User: The target is a bacterial DUF1844 domain-containing protein, with this sequence: MSSGDEKRGETFVMRGEARSASEESISFSTFIVGLGTAVLIHLGGAPNPETGQTEKDLPLARQNLDLLSMLRAKTRGNLTAEEEKLFDGLLADLRLRYVEATKR

The starting design is an antibody Fv: VH: QVQLVQSGAEVKKPGASVKVSCKASGYNFKLYAINWVRQATGQGLEWMGWMLPVNGYRGYAQKFQGRVTMTRNTSISTAYMELSSLRSEDTAVYYCARPADPFISLLDQALDVWGQGTTVTVSS VL: QSVLTQPPSVSAAPGQKVTISCSGSSSNIGKAYVYWYQQLPGTAPKLLIYSNNKRPSGIPDRFSGSKSGTSATLGITGLQTGDEADYYCGTTDISSFAAVVFGGGTKLTVL

Computed backbone of the complex, before any changes:
């Protein structure tokens, strides 16, 4: 990989000609999608990557969903429009999945 | 600008496996699920499953459980679908497709961007 | 098992109007958004309608969608010979955690 891309805190972002413009280090968006995936796994919507098995854990799904809700409240006023749309959509989807999972 | 470009046509014998690639460009590959849909000649669309590139998580249609594997290489923005134990009934065009919204939406999985399709022919 | 039902074919003359129905269930169309795809011969499907009744950029307003209860309808007015295609409805099945389901497809012939 070209050495033009630096990931240090206060250091300027170095160029890396091999790196696409759409490919970044950890962003807030990738962070909340990752957390949302944990909820999805506990709702039985995806296999657990460690075991390869699909299992429900509704109490744990609820705990992680409550964590995401707290993060949404704590980030009020500090998100870009795109981040807000993603976070609100993700929460709406996971809440619906949670409700559907409790009906069984 | 947003594109999905698939690998070329494949001819396989029954019992073999096929691996189709889907290279994405023009968007943040990690955030959008890649769906795989197939279509046999003269038949309708058949959803096979989804994979989320950021972490490789996936969900398969029950019909394909145990025969399909969906993976990715995020460094080259490429998704893969491998189908094993091929039968003549697996002869189809295989599409990758991306939904309009990032993450997997339960209410709206409108497949916005489609690859050009990969013809897989299974013949003895 | 949730199956979306479409008529196998419809036809109309150029300039006329046609509707294509899509019938589902309470676990799919009844709770989730409906989308429509146009598939011209030899090509990949193209998103025509999303979120029940919205058009992507570039889709003319003579294409319209609606949803009522567990059924959805695609309307096409001012038919053109270039509209001859297969049309598929799609949605998600809420009970199976984002399993995508499609209708069987409707062949539109413009005579």
């Amino acid at each position: 990989m070209s050495s033009g891309d630096e990931k240090r805190g206060e250091t300027f972002v170095m160029r890396g000609e091999a790196r696409s413009a759409s490919e970044e280090s950890i962003s807030f968006s990738t962070f909340i999608v990752g957390l949302g995936t944990a909820v999805l796994i506990h709702l039985g919507g995806a296999p657990n990557p460690e075991t390869g098995q699909t299992e429900k854990d509704l109490p744990l799904a609820r705990q992680n969903l409550d964590l995401l809700s707290m993060l949404r409240a704590k980030t009020r006023g500090n998100l870009t429009a795109e981040e807000e749309k993603l976070f609100d959509g993700l929460l709406a989807d996971l809440r619906l999945r949670y409700v559907e999972a409790t009906k069984r | 600008q947003v594109q999905l470009v698939q690998s070329g046509a494949e001819v396989k014998k029954p019992g073999a496996s096929v691996k189709v690639s889907c290279k994405a460009s023009g968007y943040n590959f990690k955030l959008y699920a890649i769906n795989w849909v197939r279509q046999a000649t003269g038949q309708g669309l058949e959803w096979m499953g989804w994979m989320l590139p950021v972490n490789g998580y996936r969900g398969y249609a029950q019909k394909f459980q145990g025969r399909v594997t969906m993976t990715r290489n995020t460094s080259i923005s490429t998704a893969y679908m491998e189908l094993s134990s091929l039968r003549s009934e697996d002869t189809a065009v295989y599409y990758c497709a991306r939904p309009a919204d990032p993450f997997i939406s339960l209410l709206d999985q409108a497949l916005d961007v489609w690859g050009q399709g990969t013809t897989v022919t299974v013949s003895s | 098992q949730s199956v979306l039902t479409q008529p196998p074919s419809v036809s109309a003359a150029p300039g006329q109007k046609v509707t294509i129905s899509c019938s589902g269930s309470s676990s799919n169309i009844g709770k989730a958004y409906v989308y429509w795809y146009q598939q011209l011969p030899g090509t990949a499907p193209k998103l025509l309608i999303y979120s029940n009744n919205k058009r992507p950029s570039g889709i003319p307003d003579r294409f319209s969608g609606s949803k009522s209860g567990t059924s959805a309808t695609l309307g096409i007015t001012g038919l053109q010979t270039g509209d001859e295609a297969d049309y598929y409805c799609g949605t998600t099945d809420i009970s199976s955690f984002a399993a995508v389901v499609f209708g069987g497809g409707t062949k539109l012939t413009v005579l």

How does it sit on the target?

Reply: It has no reliably defined position there. All the complexes discussed here are computed models, so the binding outcomes drawn from them are predictions, not measurements. HC and LC mark the antibody's heavy and light chains, and numbering runs sequentially along each chain instead of following an antibody scheme.

User: What does HC D101E, in CDR-H3, do?

Reply: It is predicted to improve binding, and this mutant becomes the current lead. Glutamate keeps the negative charge and reaches one methylene farther. The antibody now settles into a defined position, but HC E101 makes no consistent contact with the target, so its contacts don't explain the gain.

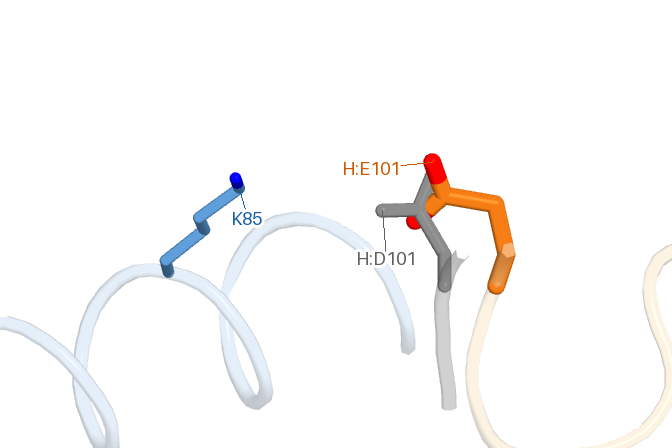
HC D101E is shown with target K85, with the old side chain in gray, the new one in orange and the target in blue. The close-ups each come from a single predicted structure, whose polar contacts are dashed; some don't hold up in repeat predictions, and the text doesn't count them.

User: How about HC N55H, in CDR-H2?

Reply: Predicted binding is essentially unchanged. Asparagine hydrogen-bonds to target T37, whereas histidine rests against target G34, plausibly an even trade. The current lead keeps asparagine.

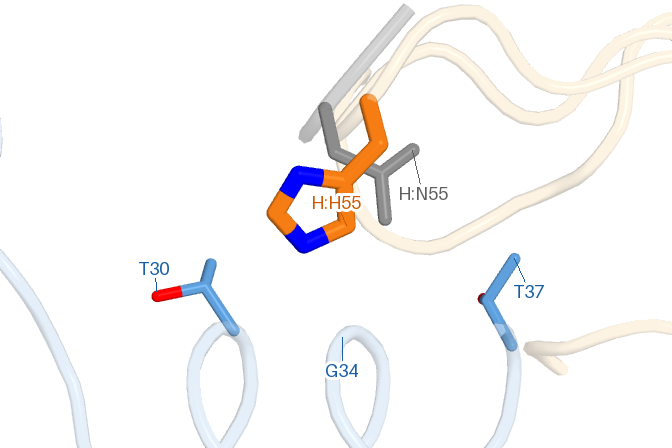
HC N55H is shown with target T30, G34 and T37.

User: And HC F103L, in CDR-H3?

Reply: This substitution is predicted to impair binding severely and is dropped. The phenylalanine lies among target V33, G36, T37, L40, L90 and L94, a largely hydrophobic patch formed by helices. With leucine, the antibody can no longer be placed reliably. Leucine is also hydrophobic, so the ring's size and flat shape probably matter.

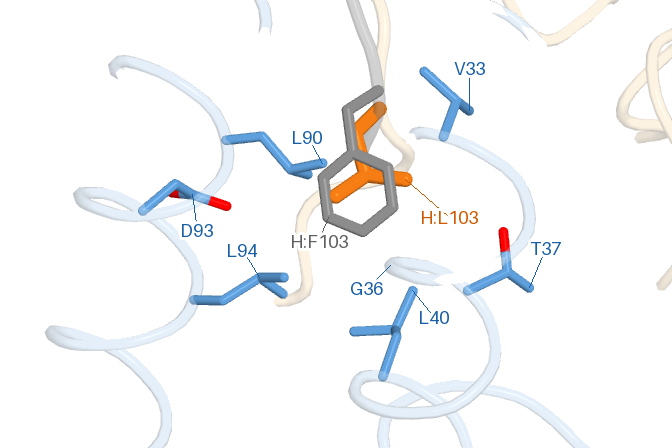
HC F103L appears with target V33, G36, T37, L40, L90, D93 and L94.

User: What happens with HC V54N, in CDR-H2?

Reply: Binding is expected to stay about the same, so valine remains. Valine touches target T30, while asparagine hydrogen-bonds to that residue's backbone and leans on target V33. The site seems able to use either a small nonpolar group or a polar one.

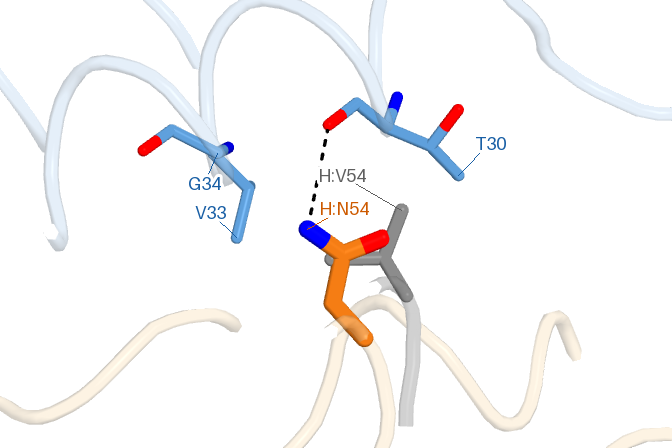
HC V54N is drawn with target T30, V33 and G34.

User: What about HC L52F, in the same loop?

Reply: It is predicted to diminish binding, and leucine stays. Leucine contacts target V33, and phenylalanine reaches target T37 as well. The antibody shifts, and HC E101 gains a salt bridge to target K85. The ring may be pushing the antibody out of a better fit, at a cost the added contacts don't repay.

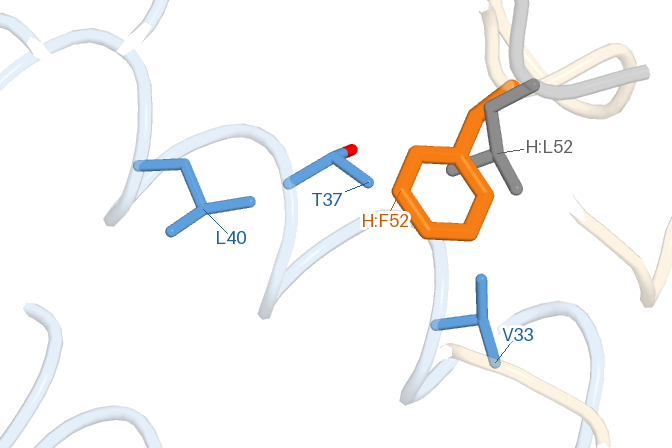
HC L52F is shown with target V33, T37 and L40.

User: How does HC I104Y, in CDR-H3, fare?

Reply: This mutant is predicted to impair binding greatly and is set aside. Isoleucine hydrogen-bonds through its backbone to target R97, but with tyrosine the complex has no dependable arrangement. Tyrosine has the same backbone groups, so its side chain may disturb the loop's shape or fit.

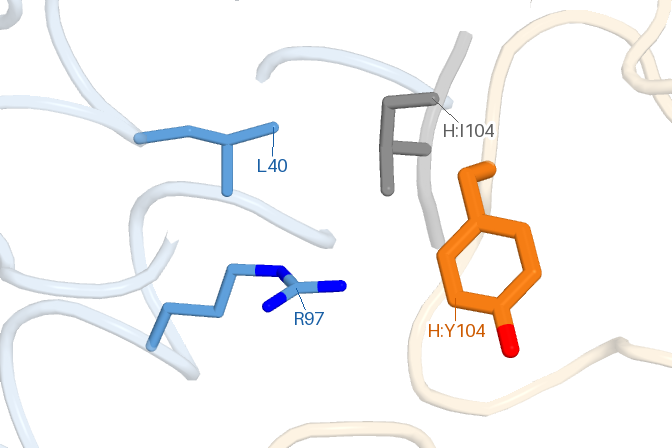
HC I104Y appears with target L40 and R97.

User: And HC L106A, farther along that loop?

Reply: It leaves predicted binding about level, and the current lead is unchanged. Alanine keeps the backbone hydrogen bond to target D93 and the contact with target R97, giving up leucine's contact with target L96. That extra reach appears to contribute little.

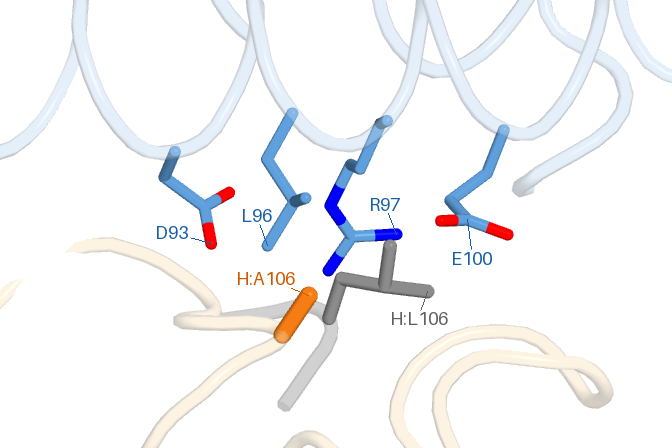
HC L106A is drawn with target D93, L96, R97 and E100.

User: What does HC L31I, in CDR-H1, do?

Reply: It is predicted to boost binding, making HC D101E+L31I the current lead. Both side chains sit against target S29, T30 and V33, and elsewhere HC W50 loses its contact with target L40. The contacts offer no clear reason for the gain, though isoleucine's branch near the backbone might suit this helix surface.

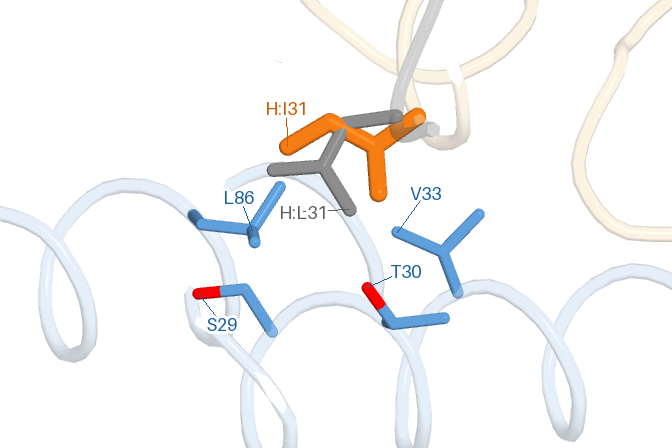
HC L31I is shown with target S29, T30, V33 and L86.

User: What does HC L52F do on this background?

Reply: Again it is predicted to impair binding and is not kept. Leucine now only grazes target V33 and T37. Phenylalanine meets both more fully, but HC N55 stops packing against target T37. Both results suggest that a ring here disturbs the surrounding fit.

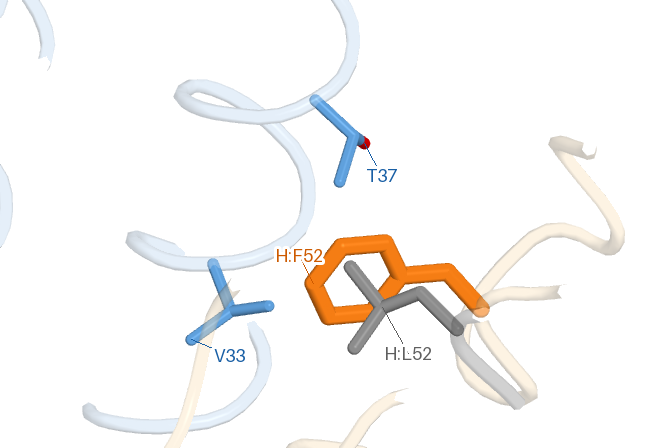
HC L52F appears with target V33 and T37.

User: How about LC I94L, in CDR-L3?

Reply: The substitution is predicted to diminish binding, so isoleucine stays. Either side chain lies against target E100, and the mutant adds packing between HC L52 and target V33. These contacts don't account for the decline.

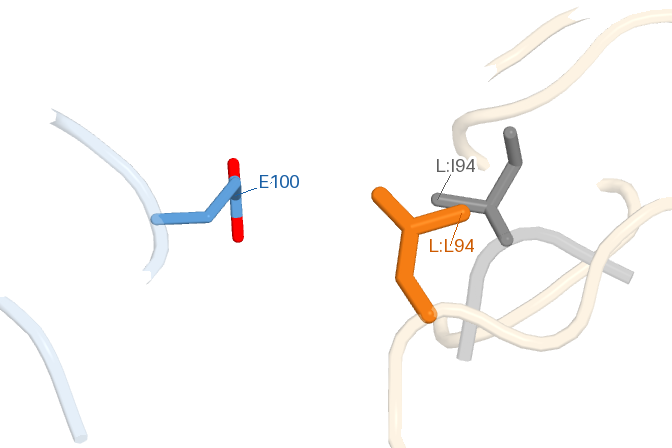
LC I94L is drawn with target E100.

User: And HC N55K, in CDR-H2?

Reply: Lysine is predicted to boost binding substantially, and the current lead becomes HC D101E+L31I+N55K. The asparagine's hydrogen bond to target T37 goes, and lysine lies along target G34 and T37. Elsewhere, HC N28 gains a hydrogen bond to target T30, HC V54 meets target V33, and HC Y57 hydrogen-bonds to the backbone of target L40, while HC F103 loses touch with target T37.

Histidine also reaches target G34, on an earlier background and with no predicted benefit, so that contact alone is an unlikely cause. Lysine's long, flexible chain may let the neighboring residues seat better.

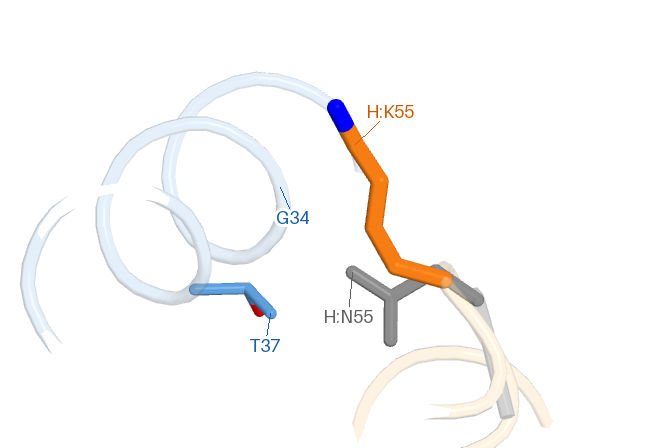
HC N55K is shown with target G34 and T37.

User: What happens with HC Y57W, nearby?

Reply: It is predicted to diminish binding sharply, so tyrosine is retained. Tyrosine nestles among target T37, L40, I41, A46 and P49, where a helix gives way to a loop, and hydrogen-bonds to the backbones of target L40 and A46. With tryptophan, the antibody's placement becomes uncertain. The larger ring, lacking a hydroxyl, probably cannot reproduce that fit.

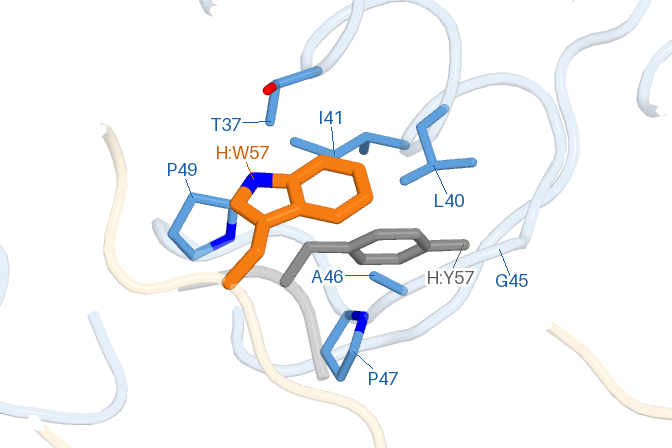
HC Y57W appears with target T37, L40, I41, G45, A46, P47 and P49.

User: What about HC I31N, in CDR-H1?

Reply: This is predicted to impair binding heavily and is discarded. Isoleucine covers target S29, T30 and V33, whereas the asparagine mutant finds no clear position. Since leucine also makes those contacts, the site seems to favor a nonpolar side chain over an amide of similar size.

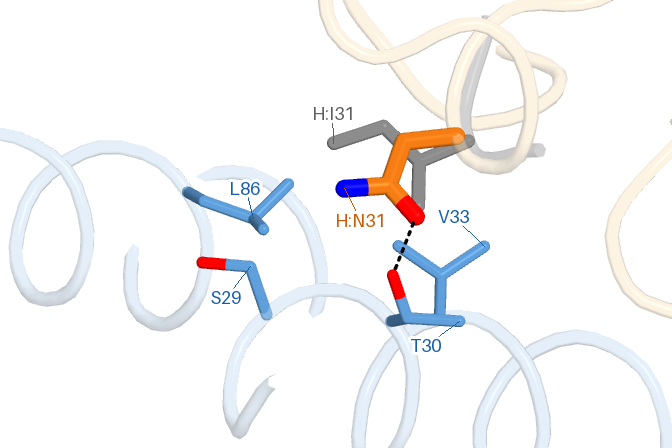
HC I31N is drawn with target S29, T30, V33 and L86.

User: How does HC P102V, in CDR-H3, fare?

Reply: Valine is predicted to diminish binding greatly, so proline stays. Proline rests on target L86, and without it no trustworthy arrangement emerges. Valine could supply a nonpolar contact too, which suggests that proline's ring helps shape the loop just before HC F103.

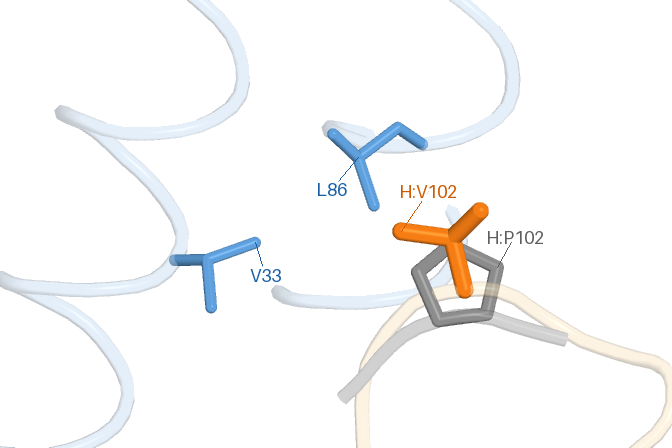
HC P102V is shown with target V33 and L86.

User: And HC I104N?

Reply: It is predicted to impair binding severely and is not carried forward. The backbone hydrogen bond to target R97 survives, but HC Y57 loses target P49, and LC F97 trades target L40 for target G44. Together with the tyrosine result, this suggests that isoleucine's shape and nonpolar character support the interface indirectly.

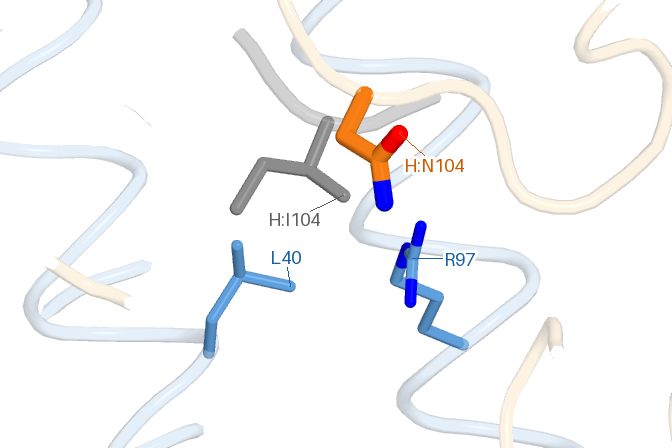
HC I104N appears with target L40 and R97.

User: Which design is best overall?

Reply: HC D101E+L31I+N55K, a combination predicted to improve binding greatly over the start, with a confidently modeled interface. Its sequence is: VH: QVQLVQSGAEVKKPGASVKVSCKASGYNFKIYAINWVRQATGQGLEWMGWMLPVKGYRGYAQKFQGRVTMTRNTSISTAYMELSSLRSEDTAVYYCARPAEPFISLLDQALDVWGQGTTVTVSS VL: QSVLTQPPSVSAAPGQKVTISCSGSSSNIGKAYVYWYQQLPGTAPKLLIYSNNKRPSGIPDRFSGSKSGTSATLGITGLQTGDEADYYCGTTDISSFAAVVFGGGTKLTVL

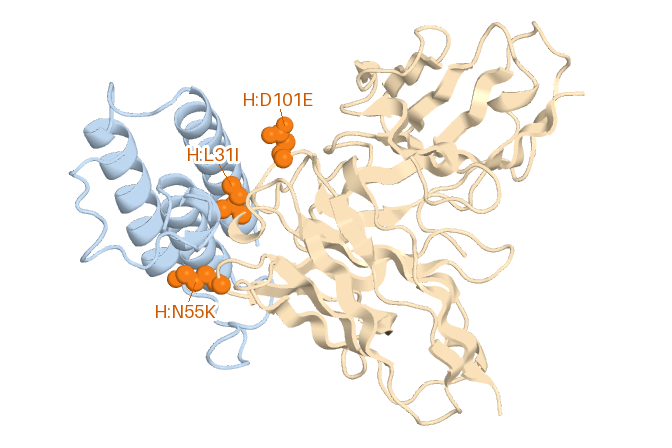
The whole final complex is shown with the target in pale blue, the binder in pale orange and the side chains changed by HC D101E+L31I+N55K as orange spheres.

User: What does this target want from a binder?

Reply: The predictions favor closely fitted side chains along its helices, mostly from the heavy chain. HC F103 supplies an aromatic ring for the hydrophobic patch, and HC Y57 combines packing with hydrogen bonds to the target backbone. Around them, the models prefer a branched nonpolar residue at HC 31, ideally isoleucine, and lysine at HC 55. In CDR-H3 they favor HC E101, P102 and I104, with backbone hydrogen bonds running from HC I104 and L106 to target R97 and D93, respectively. LC F97 adds packing against target L40, L43 and G45, though no mutant tests its importance.

HC 54 tolerates asparagine, and HC 106 tolerates alanine. The predictions argue against shrinking HC F103, adding bulk at HC 52 or 57, putting asparagine at HC 31, replacing HC P102 or I104, and using leucine at LC 94.